# Designing a nanobody against a bacterial MAPEG family protein

Target, a bacterial MAPEG family protein: MSNTAIALLGFTSWTLLLASTIAMMRGFLSMKGDHALNSYSPDGADVSAFSNRLCRAHANCLENLPLFAVIGLYALITQQTSALDSLALVLLAARIGQSTIHLISTSVVAVMLRASFFSVQLGLMAWFIFNLI

Starting nanobody, numbered sequentially along the chain: QVQLVESGGGLVQPGGSLRLSCAASGSSISGYTMGWYRQAPGEQRESVASMYSDGRTYYADSVKGRFTISRDNAKNTVALQMNSLKPEDTAVYYCHAIPDEFPFFSSYWGQGTQVTVSS

Here is the predicted structure of the unmutated complex.
Amino acid sequence: MSNTAIALLGFTSWTLLLASTIAMMRGFLSMKGDHALNSYSPDGADVSAFSNRLCRAHANCLENLPLFAVIGLYALITQQTSALDSLALVLLAARIGQSTIHLISTSVVAVMLRASFFSVQLGLMAWFIFNLI
Amino acid sequence: QVQLVESGGGLVQPGGSLRLSCAASGSSISGYTMGWYRQAPGEQRESVASMYSDGRTYYADSVKGRFTISRDNAKNTVALQMNSLKPEDTAVYYCHAIPDEFPFFSSYWGQGTQVTVSS
């Protein structure tokens, strides 16, 4: 399996993990009677600071997954993964790093670190598109 | 271990105001999201307002502009200022604490205070 395929599945699995964590937290809190199952805010702001960070981190992954998915799947379908394979795992690592910092903190330093990881991902996706054209 | 005791509930006319207070003991609230929930008879408990440890707030759409949450970490208290009260606001109001860090699902509840809005 190419590094491009691993990075695609890795990005998807990471996004799924965040979504699953949201679902488990909400399910647990509702089973305890702490919160009505049908009243959760989409951004998690009604529960706690951590719930809000988790929902925001997941949303950011979900917003960017289609960009990488289209690039990566196009490379796979057209047999051009050699254009991506050397850096695809760097993109995945940057995504996981960005999300992890988001879960830990909302400080100015954390925002700057997240912006740096995100810039790497944007630059890599632009580079991948350039190489595929 | 956080123990929470609410006060300030009562009967009030529509359009009136009440201020709920919650005194916390056993631990500092400085690392907690503090919040107010309410439960009307026959209804499930719903979130009304929350304040994160960093001071950011959440309000349910039904109370935005009318309710204000505040906290005093030095006195270990949290308050809910309720203005322009409506009959729909009638409920038992509960103080709630949940950590902002791990374990992020360990929650604590007060015993509740009745708020009744009636002519």

Every structure and effect on binding here is a computational prediction rather than a measurement.

## The CDR3 loop

Problem: Is the F104P design predicted to bind better than, worse than, or the same as the starting nanobody?

Solution: About the same. The binder's Phe104 rests against the target's Phe50, and proline keeps that contact while the binder's Phe102 joins in. Phe50 still has nonpolar company, which may be why little changes. The starting design remains the current lead.

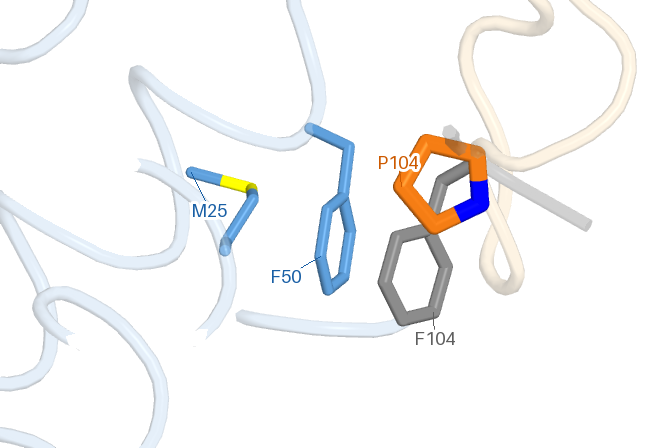
F104P near the target's Met25 and Phe50, with the old side chain gray, the new one orange and target residues blue. Throughout, dashed lines are the polar contacts of just the one model drawn; a bond that most other predictions lack is treated as absent in the text.

Problem: Categorise the expected effect of D100I: affinity-enhancing, affinity-reducing, or affinity-neutral.

Solution: Affinity-reducing, by prediction. The binder's Asp100 lies against the target's Ala49 and hydrogen-bonds through its backbone to the target's Arg53. With isoleucine, the complex cannot be modelled confidently. A branched, nonpolar side chain may suit this spot near arginine poorly. Asp100 stays.

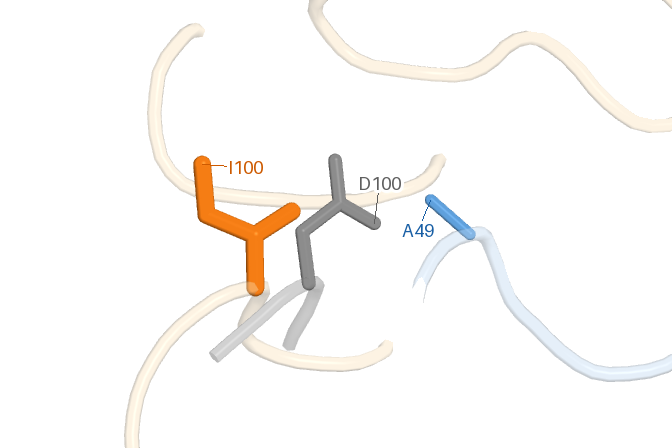
D100I beside the target's Ala49.

Problem: Does D100E damage predicted binding?

Solution: It doesn't; modelled binding is stable. Glutamate preserves both the packing on the target's Ala49 and the backbone bond to its Arg53. Together with the isoleucine result, this suggests that an acidic or polar character matters more than exact length. The current lead is unchanged.

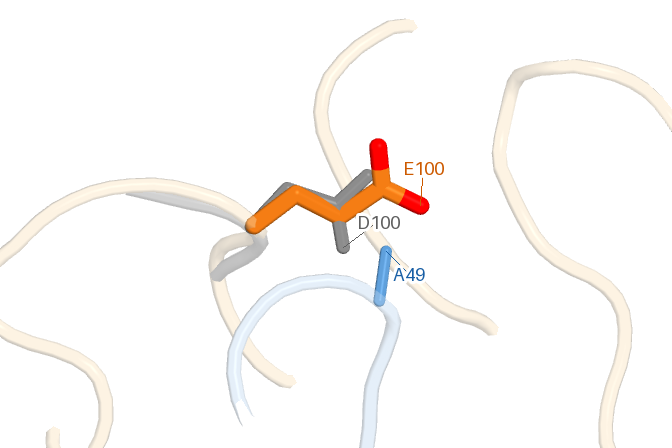
D100E next to the target's Ala49.

Problem: Which direction does computed binding move with E101D?

Solution: Upward. The binder's Glu101 only grazes the target's Ile104, whereas aspartate forms a salt bridge with the target's Arg53. Being one carbon shorter, it may hold the same charge in a more useful place. The binder's Asp100 also trades its bond to Arg53 for a backbone-to-backbone bond with the target's Phe50. This design becomes the current lead.

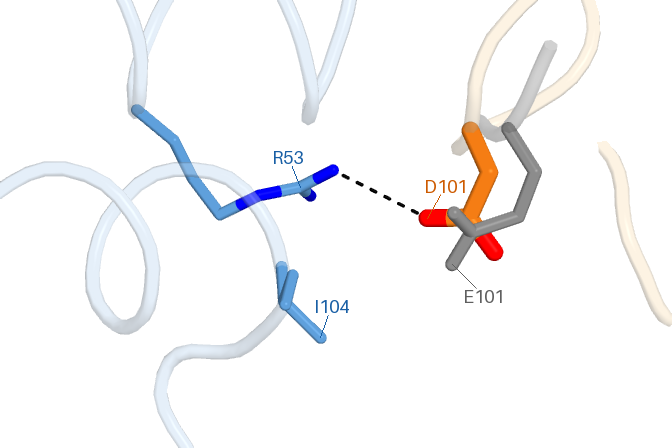
E101D with the target's Arg53 and Ile104.

Problem: Would swapping the current lead for its F104Y variant improve predicted binding?

Solution: No, it is a computed setback. In the current lead, the binder's Phe104 sits against the target's Met25 and Phe28, and tyrosine leaves the nanobody without a reliable placement. Since proline was tolerated earlier, the trouble may lie in bringing a hydroxyl into nonpolar surroundings. Phe104 is kept.

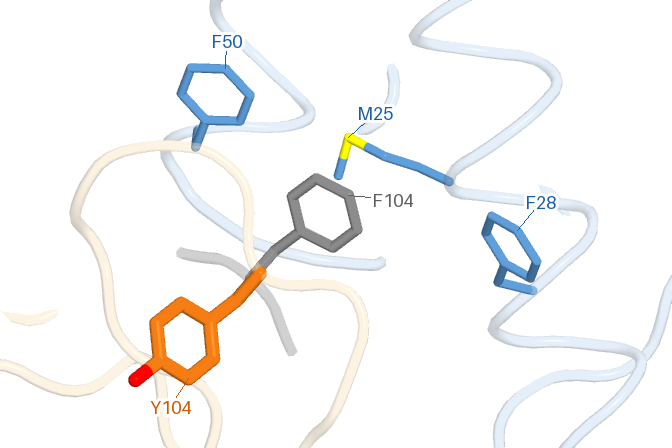
F104Y among the target's Met25, Phe28 and Phe50.

Problem: How is F105N expected to compare with the current lead: better, worse, or the same?

Solution: Worse. The binder's Phe105 packs against the target's Phe28, and its backbone hydrogen-bonds to the target's Lys32. Asparagine makes no lasting contact, and the binder's Ser107 loses its own bond to Lys32. A small amide probably cannot anchor this stretch as a large ring does, so the change is dropped.

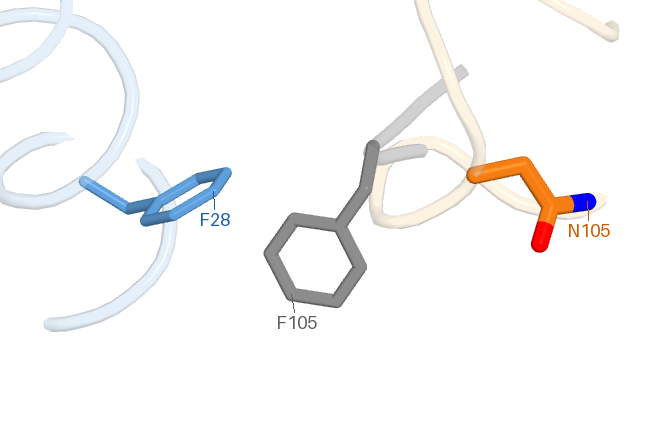
F105N beside the target's Phe28.

## The aromatic residues of CDR2

Problem: Is Y52F predicted to enhance affinity, reduce it, or leave it alone?

Solution: It is predicted to enhance it. The binder's Tyr52 hydrogen-bonds to the backbone of the target's Ala45 and packs on its Ser48 and Ala49. Phenylalanine lacks the hydroxyl but covers more: Ala45, Ser48, Ala49 and Asn52. The binder's Ser50 now bonds to the Ala45 backbone, and Asp100 regains its bond to the target's Arg53.

There are losses too: the binder's Phe105 leaves the target's Phe28, and Ser107 gives up bonds to the target's Lys32 and Asp34. The ring's broader fit plausibly helps outweigh them. The current lead is now E101D+Y52F.

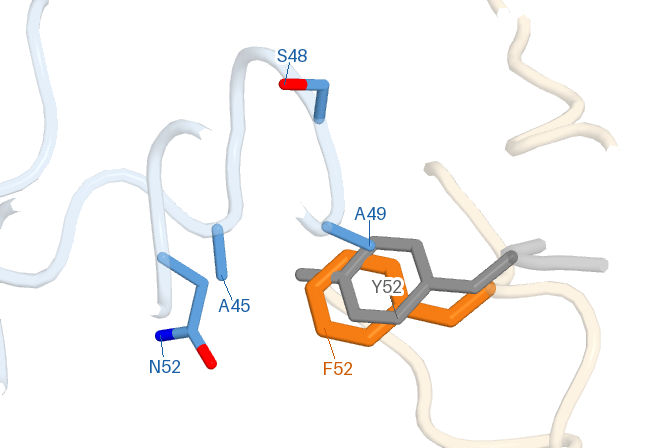
Y52F against the target's Ala45, Ser48, Ala49 and Asn52.

Problem: Assess whether Y58M harms modelled binding.

Solution: It does; predicted binding suffers badly. The binder's Tyr58 lies on Ala45 and Asp46 in a target loop, and methionine yields no trustworthy model of the complex. A flexible chain may be a poor substitute for a flat, rigid ring here. The current lead stands.

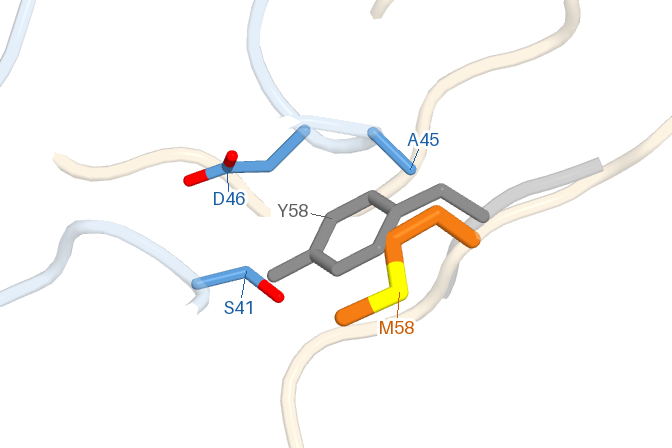
Y58M near the target's Ser41, Ala45 and Asp46.

Problem: Which way does Y58R send predicted binding?

Solution: Steeply downward. Like tyrosine, arginine packs on the target's Ala45 and Asp46, and the binder's Trp109 even gains a hydrogen bond to the target's Asp34. These contacts do not explain the fall. With methionine also faring badly, the position seems to need something of tyrosine's shape, and Tyr58 stays.

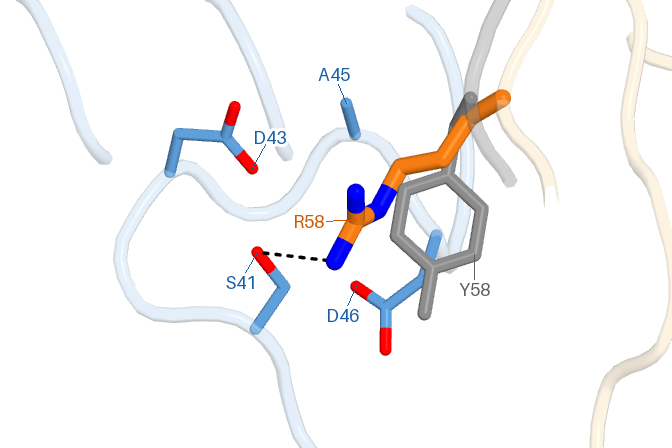
Y58R with the target's Ser41, Asp43, Ala45 and Asp46.

## Around the target's Ser48 and Asn52

Problem: Would adopting T33N in CDR1 give us a better predicted binder?

Solution: No, it is a major computed setback. The binder's Thr33 nestles against the target's Ser48 and hydrogen-bonds to the backbone of its Ala49. Asparagine can also form hydrogen bonds, yet no dependable arrangement emerges. The site probably relies on threonine's compact shape and short reach, so the change is discarded.

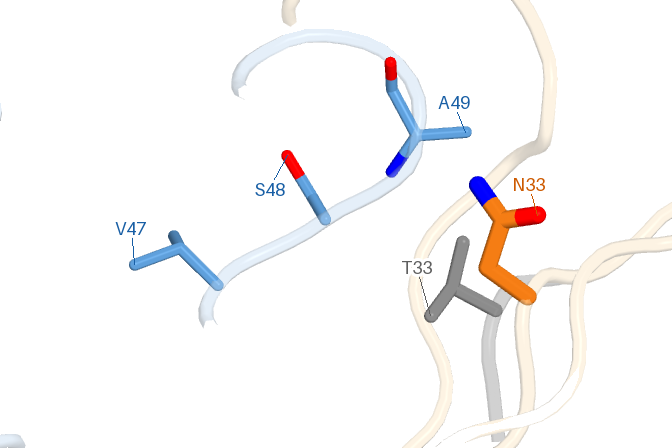
T33N beside the target's Val47, Ser48 and Ala49.

Problem: Should we expect R56Y in CDR2 to bind better than, worse than, or the same as the current lead?

Solution: Much the same, as modelled. The binder's Arg56 only brushes the target's Asn52 and Thr106. Tyrosine is equally marginal, skimming the target's Asp43, Ala45 and Arg56. Neither side chain engages firmly, which likely explains the tolerance. The binder keeps its arginine.

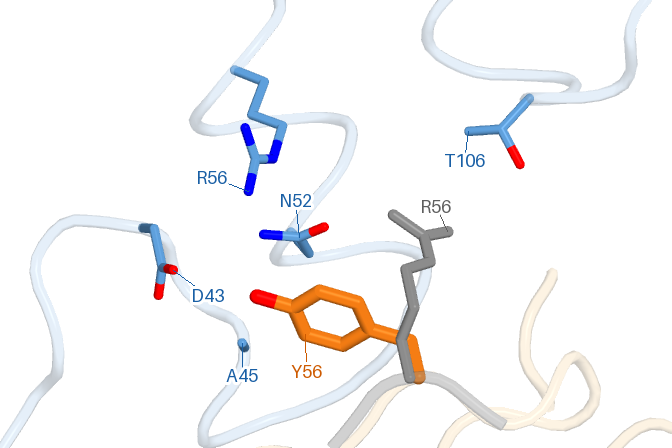
R56Y in the binder, near the target's Asp43, Ala45, Asn52, Arg56 and Thr106.

Problem: Classify I98H in CDR3 by predicted affinity: enhancing, reducing, or neutral.

Solution: Strongly reducing, in the prediction. The binder's Ile98 makes only glancing contact with the target's Val47 and Ser48, while histidine packs directly on Ser48. The binder's Phe104, Phe105 and Trp109 also gain contacts with the target's Thr21, Phe28 and Asp34, respectively. None of this accounts for the decline, though a polar ring may sit badly at the base of CDR3. Ile98 remains.

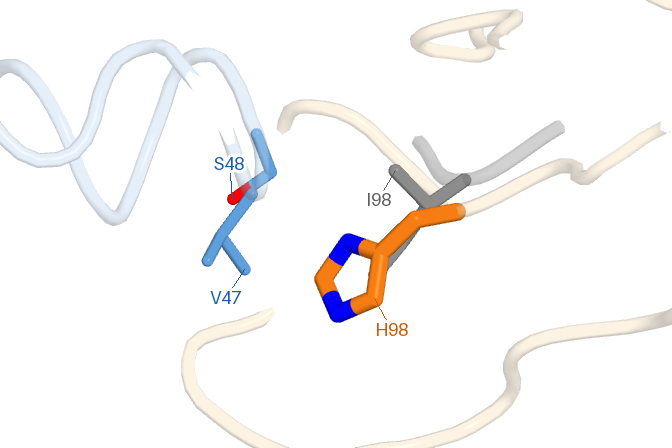
I98H next to the target's Val47 and Ser48.

Problem: Does T33E hurt computed binding?

Solution: It does; predicted binding drops sharply. In place of threonine's close fit to the target's Ser48 and Ala49, there is no convincing placement at all. Glutamate is longer and charged, and at neutral pH it cannot donate a hydrogen bond as a hydroxyl can. As with asparagine, excess size is a plausible cause. Thr33 is retained.

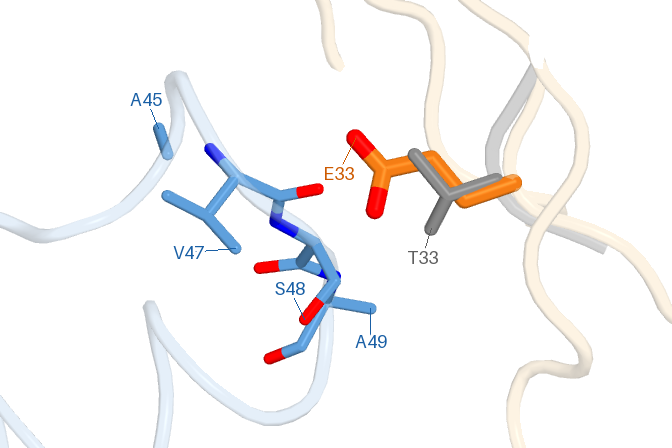
T33E laid onto the earlier design's pose, with the target's Ala45, Val47, Ser48 and Ala49.

## CDR2 and the base of CDR3

Problem: Where does modelled binding go with F52L?

Solution: Far downward. The binder's Phe52 spans the target's Ala45, Ser48, Ala49 and Asn52, where a loop enters a helix. With leucine, the docking becomes uncertain. Tyrosine and phenylalanine both pack here, so a broad aromatic face appears to matter beyond hydrophobicity alone. The current lead keeps Phe52.

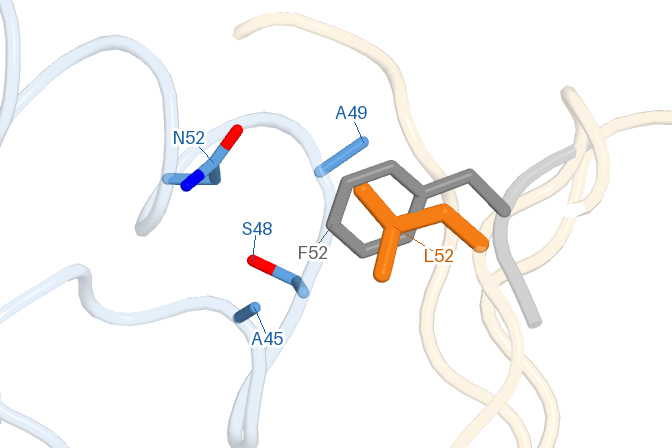
F52L by the target's Ala45, Ser48, Ala49 and Asn52.

Problem: Would replacing the current lead with its S50Q variant improve expected binding?

Solution: Yes, it is a predicted improvement. The binder's Ser50 hydrogen-bonds to the backbone of the target's Ala45, whereas the longer glutamine packs against the target's Asp46. The binder's Ser47 now packs on Asp46 too, and its Arg56 gains a hydrogen bond to the target's Asn52. Fuller coverage of the loop may be worth more than serine's bond. S50Q joins the current lead.

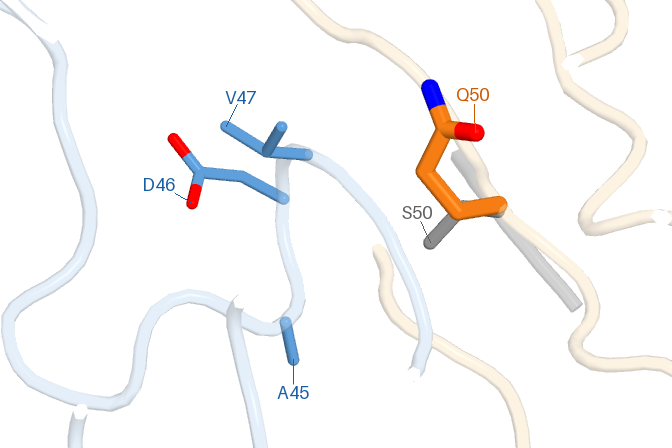
S50Q with the target's Ala45, Asp46 and Val47.

Problem: Is I98V predicted to be better than, worse than, or the same as the current lead?

Solution: About the same. Valine, like the binder's Ile98, scarcely reaches the target's Val47 and Ser48. Unlike histidine, it preserves a branched, nonpolar side chain, which may be all this position needs. The change is not carried forward.

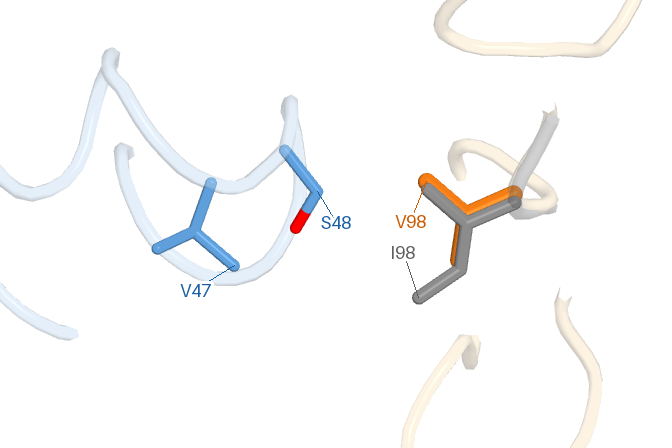
I98V near the target's Val47 and Ser48.

## What this target wants from a binder

The best design overall is S50Q+Y52F+E101D, predicted to bind far better than the start and modelled with a confident interface: QVQLVESGGGLVQPGGSLRLSCAASGSSISGYTMGWYRQAPGEQRESVAQMFSDGRTYYADSVKGRFTISRDNAKNTVALQMNSLKPEDTAVYYCHAIPDDFPFFSSYWGQGTQVTVSS

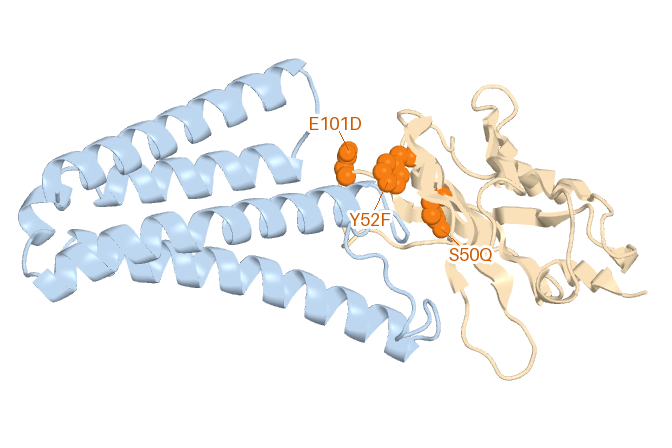
The whole final complex, with the target pale blue, the binder pale orange and side chains that differ from the start as orange spheres.

The predictions favor a close fit along the target's Ala45 to Arg53. On the binder, that means compact threonine at 33, phenylalanine at 52, tyrosine at 58, and glutamine at 50 against the target's Asp46. Framework residues extend the interface: Ser47 meets the target's Asp46, while Gln44, Arg45 and Trp109 meet its loop from Asp34 to Leu37.

In CDR3, the predictions favor either acid at 100 and aspartate at 101, although the Asp101 salt bridge is not among the final contacts. The binder's Pro103 covers the target's Phe50. Nonpolar side chains look preferable at 98, 104 and 105, and position 56 accepted tyrosine while its contacts were slight.

The computed results argue against larger polar residues at 33, nonaromatic replacements at 52 or 58, histidine at 98, isoleucine at 100, tyrosine at 104 and asparagine at 105. They also warn against choosing a change for its added contacts alone, since both Y58R and I98H gain contacts yet are predicted to bind far worse.